The target is the DUF1307 domain-containing protein from Erysipelothrix larvae.

Target sequence: MLLLLLIITGCAQSNPSTDATGFLCEKQDYGLVEVRELILDSDGTIKKLISTSRIEFDASQSADVTIEDYQMFLAQLYESLVSQDDGINYSSQIIENIIEVIMTFDMVQISDSTLVWLGLPIENTQNRIIVEQYIDNLESNGYQCKTTTATLG

Starting binder sequence: KTQKELFQAKLRAEFDMIGNVDAQVEALVLIIKALGSFPKYKDYEFKDSNGNVLAKAKDVSAESLREVFRDPKRKQQLIDAVMAAAASIQQ

Structure prediction before any mutation:
């Protein structure tokens, strides 16, 4: 019973200094799935952030805007970040009526400009506090977050 | 919801979750510049309810938007206009 509950909940306590800990946050709202995966280093800093958006497009509801229009807009929006920062990867694909966008941030490599864009403080020496505040912000915006293990990275 | 409403809601939700005003300014500059890559918005002027220009896609900067952001009403009108434009993208 107790062991089974610990397995089901994933992680009742944070891993100590040797195991990576993470968060998987998901929000679903009418044709939109947003997933944010945080992979933490052993000292509680964010090592990697993976943002996935899946946007269902119903062409019968809009004749003046195409799925490719939005794909191109999203690419233009992120172009300056990707071209200037080797720590960022951006990809998108259209599968039938779904736009899938994936952004990956290697937090060790990304620039201070990218940290500002993400809304993360540059000079914070207590990144664990910032992670908890970021998770609280996501949950306040309708995400459901749970802890994860390092095998996701 | 229409597809325009879906995309507007996505962009607005992502923007609202940015917890730093300076980062919000930078994000809005990027959105306006991305709009400016489309012919409809290349020379577009985003205006408040009185017709005053708040931003131009052609020459937007973080400095100009910080000035707009000092007035909460002008800030909100700019954000609303930009998100509506993003939802109506045409090539």
């Amino acid at each position: 019973m107790l062991l089974l509950l610990l397995i089901i909940t994933g992680c009742a306590q944070s891993n100590p200094s040797t195991d990576a800990t993470g968060f998987l946050c998901e929000k679903q709202d009418y044709g939109l799935v947003e997933v944010r995966e945080l992979i933490l280093d052993s000292d509680g800093t964010i090592k990697k952030l993976i943002s996935t958006s899946r946007i269902e497009f119903d062409a019968s509801q809009s004749a003046d805007v195409t799925i490719e229009d939005y794909q191109m807009f999203l690419a233009q929006l992120y172009e300056s970040l990707v071209s200037q920062d080797d720590g960022i990867n951006y990809s998108s694909q259209i599968i039938e009526n779904i736009i899938e966008v994936i952004m990956t941030f290697d937090m060790v490599q990304i620039s201070d400009s990218t940290l500002v864009w993400l809304g993360l403080p540059i000079e914070n020496t207590q990144n664990r506090i910032i992670v908890e505040q970021y998770i609280d912000n996501l949950e306040s915006n309708g995400y459901q977050c749970k802890t994860t293990t390092a095998t996701l990275g | 919801k229409t597809q325009k409403e879906l995309f507007q809601a996505k962009l607005r939700a992502e923007f609202d979750m940015i917890g730093n005003v300076d980062a919000q300014v930078e994000a809005l500059v990027l959105i306006i510049k991305a709009l400016g890559s489309f012919p409809k918005y290349k020379d577009y002027e985003f205006k408040d309810s009185n017709g005053n220009v708040l931003a131009k896609a052609k020459d937007v900067s973080a400095e100009s938007l910080r000035e707009v952001f000092r007035d909460p009403k002008r800030k909100q009108q700019l954000i609303d206009a930009v998100m509506a434009a993003a939802a109506s993208i045409q090539q």

All structures and outcomes here are computational predictions, not measurements, and real binding may differ.

If we swap in I31M, does the binder hold onto the target any differently?

Prediction: Yes, it holds on better. In the binder's second helix, Met31 rests against the target's Leu77, just as Ile31 does. Elsewhere, binder Ile89 trades target Phe73 for Tyr70, and binder Gln91 loses its contact with Asp69. Flexible methionine may fit this hydrophobic spot more comfortably, though the contacts alone do not explain the gain. This variant becomes the baseline.

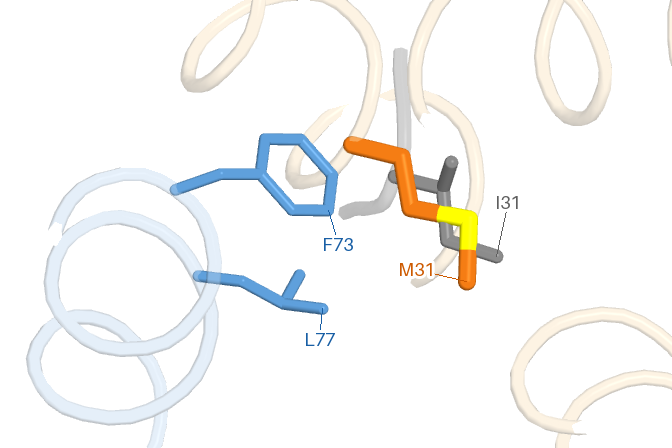
I31M is shown near Phe73 and Leu77, with the old side chain gray, the new one orange and target residues blue. Throughout, dashed lines are the polar contacts of just the one model drawn; some don't hold up in repeat predictions, and the text doesn't count them.

How, does I89H change binding to the target?

Prediction: It erodes binding severely. Ile89, in the binder's C-terminal tail, lies against the target's Asp69 and Tyr70, while histidine keeps only Tyr70. The binder shifts, and its first helix loses contacts with target Ile55, Phe57 and Phe73. A flat, polar ring seems a poor replacement for the branched hydrocarbon, so Ile89 stays.

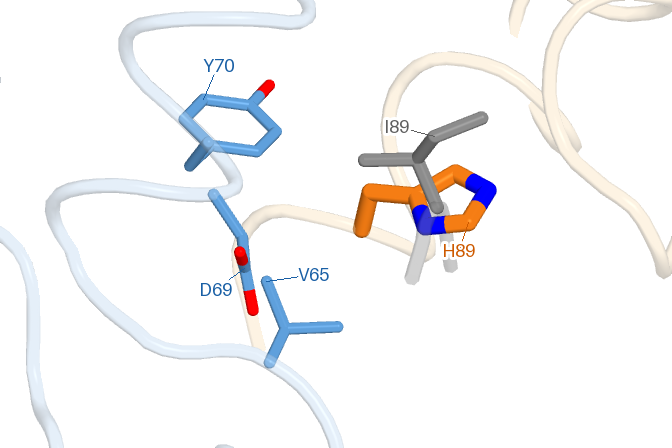
I89H is shown with target Val65, Asp69 and Tyr70.

How does the L6E variant fare against the target compared with the baseline?

Prediction: It fares far worse. Leu6, in the binder's first helix, touches the target's Tyr30, Gly31 and Leu32. Glutamate retains only Leu32 and brings its negative charge close to target Asp29, which probably repels it. The binder moves, picking up contacts elsewhere but pulling its Phe7 off target Tyr70 and Phe73. The substitution is dropped.

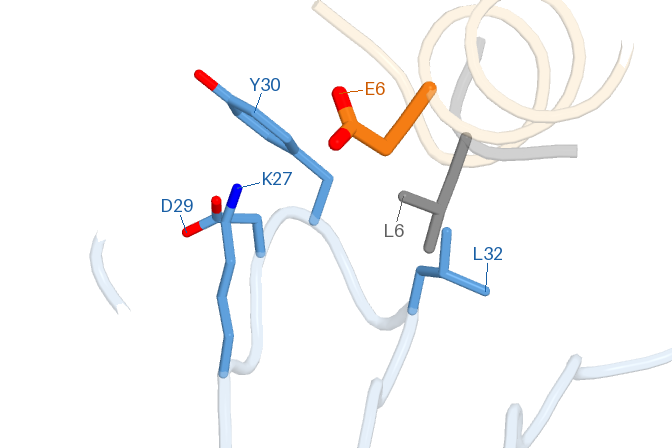
L6E is shown in an overlay with target Lys27, Asp29, Tyr30 and Leu32.

Does E14D reduce binding to the target?

Prediction: No, binding holds. At this first-helix position, glutamate and aspartate both hydrogen-bond to the target's Tyr78, and both sit near the like charge of target Glu34. Shortening the side chain leaves the attraction and the likely repulsion in place. The baseline keeps Glu14.

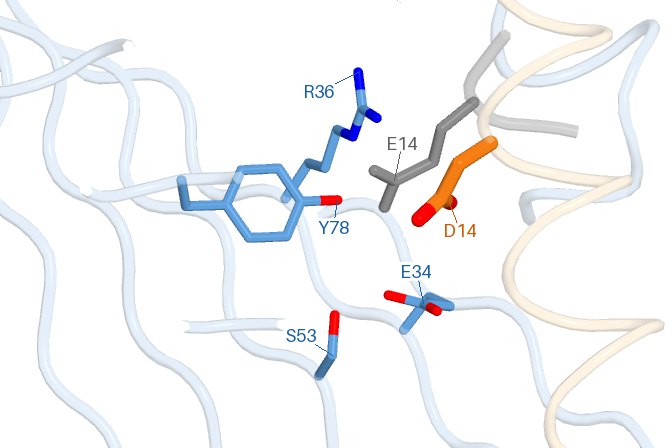
E14D is shown with target Glu34, Arg36, Ser53 and Tyr78.

Is it correct to say that the I89A variant outperforms the baseline in binding the target?

Prediction: No, it underperforms badly. With alanine replacing the isoleucine that lies on target Asp69 and Tyr70, no reliable bound arrangement emerges. Taken with the histidine result, this suggests that the tail needs a sizeable aliphatic side chain here. Ile89 is retained.

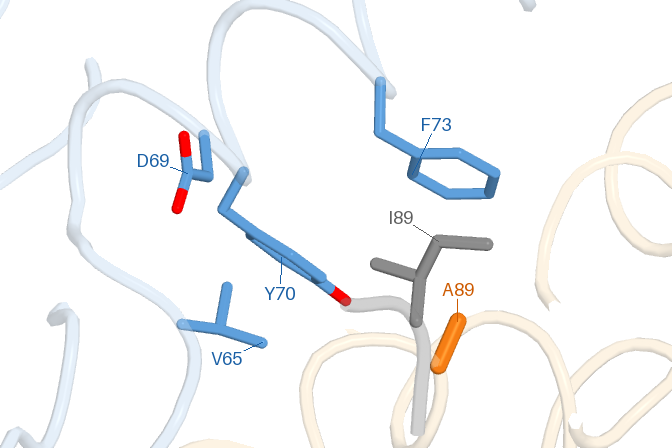
I89A is shown with target Val65, Asp69, Tyr70 and Phe73.

What is the binding outcome of F7M?

Prediction: Essentially unchanged binding. Phe7, in the binder's first helix, nestles among the target's Ile55, Tyr70, Phe73 and Leu74. Methionine reaches only Tyr70 and Leu74, yet that appears sufficient, so this hydrophobic patch does not seem to require an aromatic partner. The baseline stays as it is.

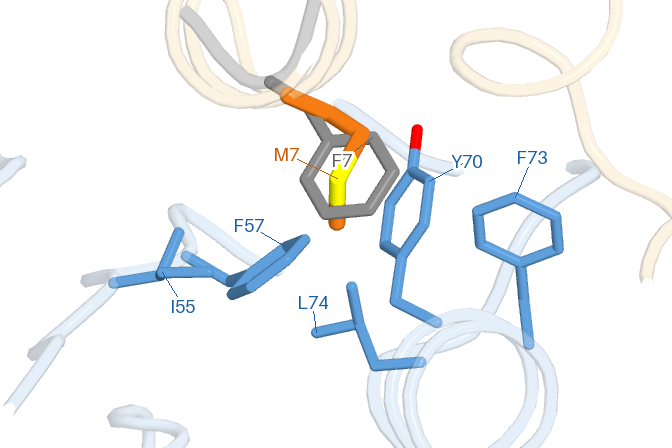
F7M is shown with target Ile55, Phe57, Tyr70, Phe73 and Leu74.

With L6P swapped in, does the binder's hold on the target change?

Prediction: Yes, it loses much of its hold. Proline touches target Asp29 and Leu32 but gives up leucine's contacts with Tyr30 and Gly31. The binder repositions, and its Lys10 no longer hydrogen-bonds to target Ser53. Proline may distort the first helix, and like glutamate it fails to stay on the Tyr30 loop. It is not carried forward.

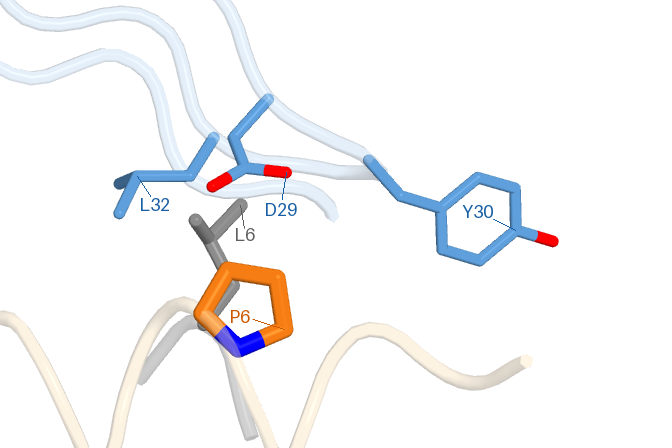
L6P is shown in an overlay with target Asp29, Tyr30 and Leu32.

Briefly, what does F7V do to binding?

Prediction: It leaves binding about as is. Of the binder phenylalanine's partners, the smaller valine keeps only target Tyr70. Hydrogen bonds to target Ser53, Tyr78 and Tyr70 disappear elsewhere, while binder Glu14 gains a salt bridge to target Arg36, which may compensate. Tyr70 is the contact shared by every residue tried here. Phe7 remains.

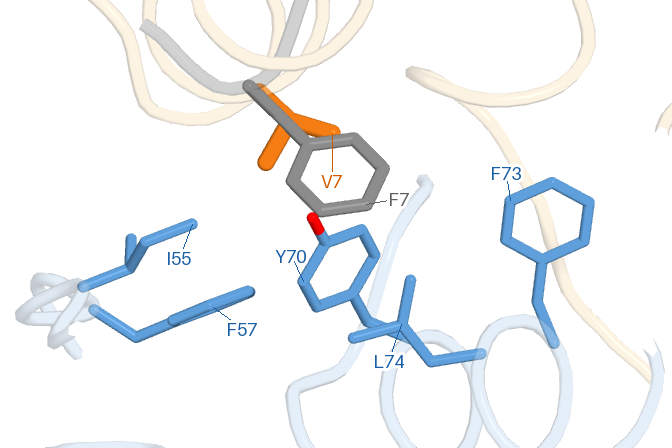
F7V is shown with target Ile55, Phe57, Tyr70, Phe73 and Leu74.

Could you describe how the L35Y variant compares with the baseline?

Prediction: It fares much worse. Tyrosine, like leucine at this second-helix position, contacts the target's Phe73, but the binder is displaced. Its Lys10 loses the salt bridge to target Glu34, its Met17 leaves Asn141 and its Ala34 leaves Leu77. The larger ring and its hydroxyl probably do not fit, so Leu35 stays.

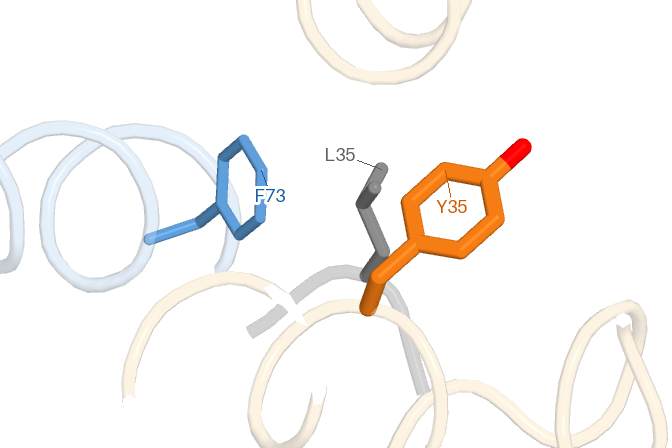
L35Y is shown in an overlay with target Phe73.

Does N20Q weaken binding to the target?

Prediction: Yes, it weakens it greatly. Asn20, in the loop between the binder's first two helices, has no consistent target contact in this baseline, yet glutamine leaves the complex without a dependable pose. Contacts do not explain this, but asparagine often stabilises turns and helix starts, and may do so here. Asn20 is kept.

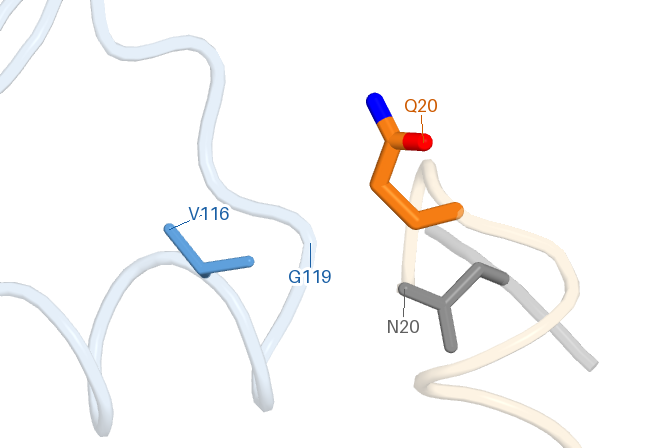
N20Q is shown with target Val116 and Gly119.

Would it be fair to say that the S37Y variant outperforms the baseline?

Prediction: No, it falls far short. Ser37, at the end of the binder's second helix, sits against the target's Gln76. With tyrosine, the binder finds no convincing placement. There may be too little room for a large ring, although that is uncertain without a trustworthy structure. Serine stays.

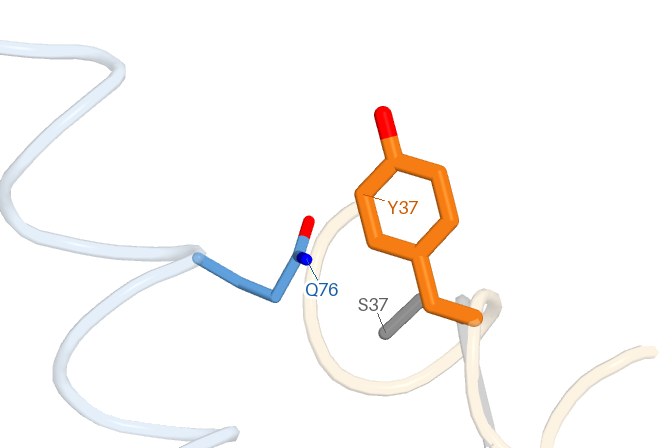
S37Y is shown in an overlay with target Gln76.

How would you characterise the binding outcome of L6I?

Prediction: Improved binding. Isoleucine keeps the binder's contacts with target Tyr30 and Gly31 while releasing Leu32, and binder Ile18 gains a contact with target Val116. Glutamate and proline do the reverse, keeping Leu32 and losing Tyr30 and Gly31. This suggests that a hydrophobic fit against the loop matters more than reaching Leu32. The variant, which also carries I31M, becomes the baseline.

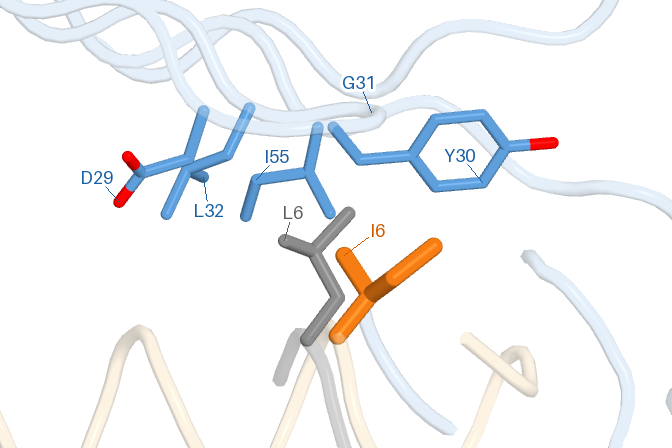
L6I is shown with target Asp29, Tyr30, Gly31, Leu32 and Ile55.

If we swap in Q90K, does the binder hold on any differently?

Prediction: Not really; it holds about as before. Gln90, in the binder's tail, touches the target's Asp64 and hydrogen-bonds to its backbone. Lysine keeps the contact but loses the bond, and forms no salt bridge despite its opposite charge. Binder Ile89 regains target Phe73, perhaps offsetting the loss. The baseline keeps Gln90.

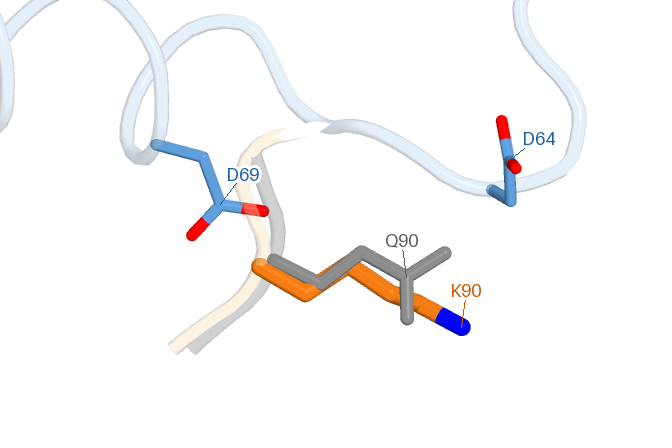
Q90K is shown with target Asp64 and Asp69.

How does N20A change binding?

Prediction: It erodes binding sharply. In the current baseline, binder Asn20 rests on the target's Val116, whereas alanine only grazes target Gln84. The binder shifts, and its distant Gln3 loses hydrogen bonds to the backbone of target Glu56 and Asp58. Since both a longer and a shorter residue do badly, asparagine's particular geometry probably shapes this loop, and it stays.

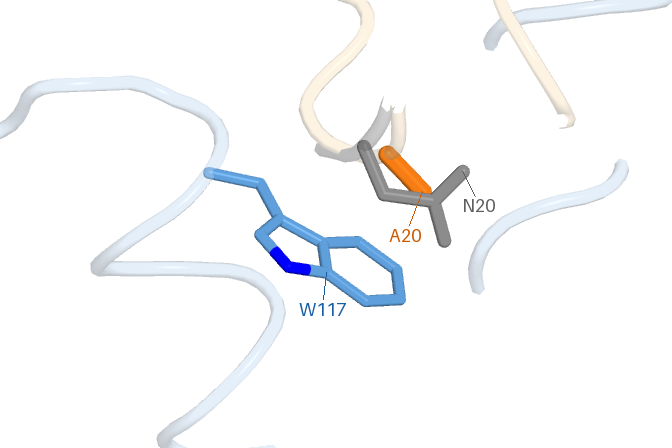
N20A is shown in an overlay with target Trp117.

How does the S88F variant fare beside the baseline?

Prediction: It fares far worse. Ser88, at the end of the binder's fourth helix, just brushes the target's Val65, and phenylalanine finds no lasting partner. The pose changes, with binder Gln3 sliding from target Phe57 and Tyr70 toward Tyr30 and Gly31. The bulky ring may disturb the binder's own packing, though the contacts do not establish a cause. Ser88 is retained.

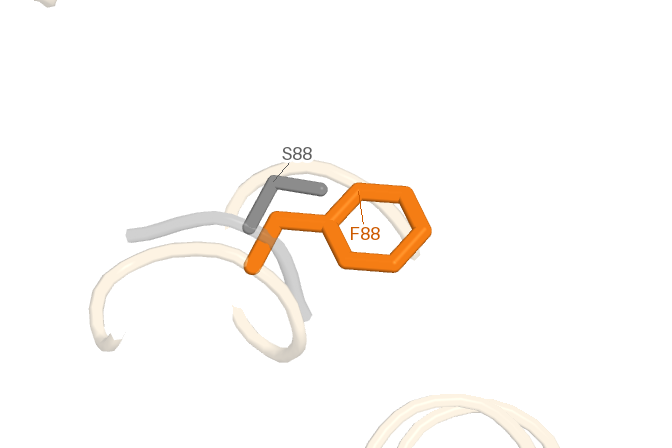
S88F is shown in an overlay, with no target residue near enough to draw.

Does L30F reduce binding to the target?

Prediction: No, binding stays about level. Leu30, in the binder's second helix, only skims the target, while phenylalanine settles against target Ser80, Leu81, Gln84 and Trp117. Binder Glu26 also gains a hydrogen bond to Gln84. However, binder Ile18 leaves target Val116 and binder Gln90 leaves Asp64, so the gains and losses may cancel. The baseline keeps Leu30.

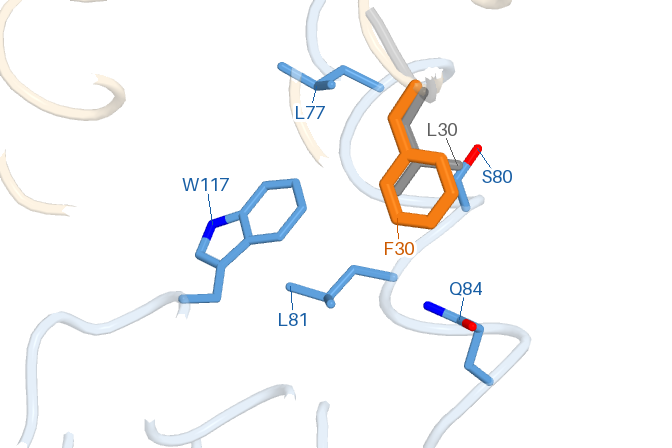
L30F is shown with target Leu77, Ser80, Leu81, Gln84 and Trp117.

Is it correct to say that the Q3L variant outperforms the baseline?

Prediction: No, it underperforms. Gln3, at the start of the binder's first helix, lies against the target's Phe57 and Tyr70 and hydrogen-bonds to the backbone of Glu56 and Asp58. Leucine preserves the packing but cannot make those bonds, which likely explains the decline. Binder Ile18 also loses target Val116. Gln3 stays.

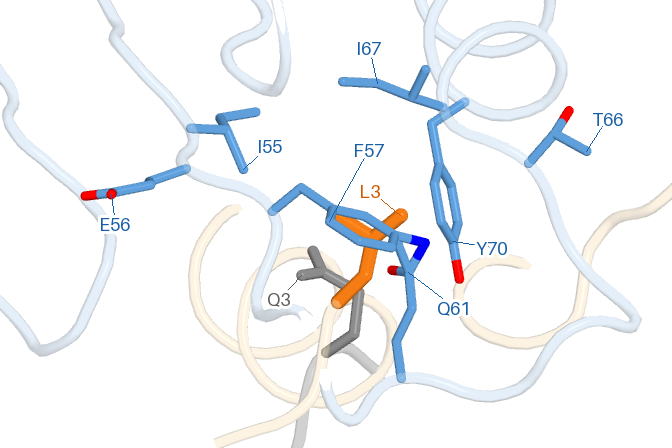
Q3L is shown with target Glu56, Phe57, Tyr70 and neighbouring residues.

The best design overall carries I31M and L6I. It has a confidently modelled interface and is predicted to bind far better than the starting binder.

Final binder sequence: KTQKEIFQAKLRAEFDMIGNVDAQVEALVLMIKALGSFPKYKDYEFKDSNGNVLAKAKDVSAESLREVFRDPKRKQQLIDAVMAAAASIQQ

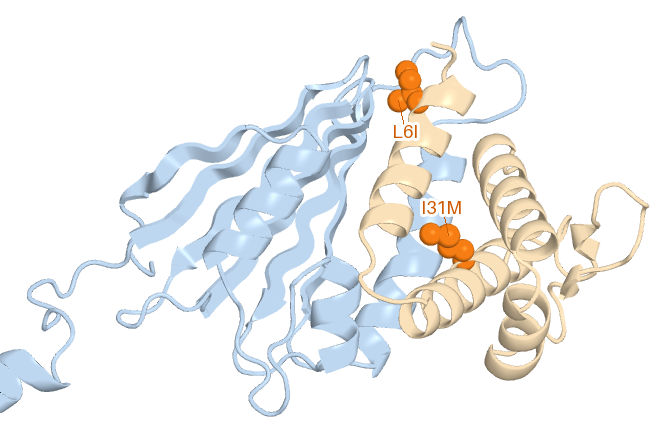
The final complex is shown with the target pale blue, the binder pale orange and the Ile6 and Met31 side chains as orange spheres.

What does this target want from a binder?

The predictions favor hydrophobic cover for the target helix bearing Tyr70, Phe73 and Leu77, supplied by binder positions 7, 11, 31, 34, 35, 38, 86 and 89. Among the residues tried, methionine is preferred at 31, leucine at 35 and isoleucine at 89, while position 7 accepts phenylalanine, methionine or valine. Against the target's Tyr30 and Gly31, isoleucine does best at binder position 6.

Around this core, the predictions favor glutamine at binder position 3 for hydrogen bonds to the target backbone, and asparagine at 20 in the loop beside target Val116. Either acidic residue serves at 14, facing target Tyr78. Binder Lys10 pairs with target Glu34 and Ser53, though its importance is not tested directly.

The predictions argue against glutamate or proline at binder position 6, histidine or alanine at 89, and large aromatic rings at 35, 37 and 88. Phenylalanine at 30 and lysine at 90 are tolerated, but neither the extra contact nor the complementary charge brings an expected gain in binding.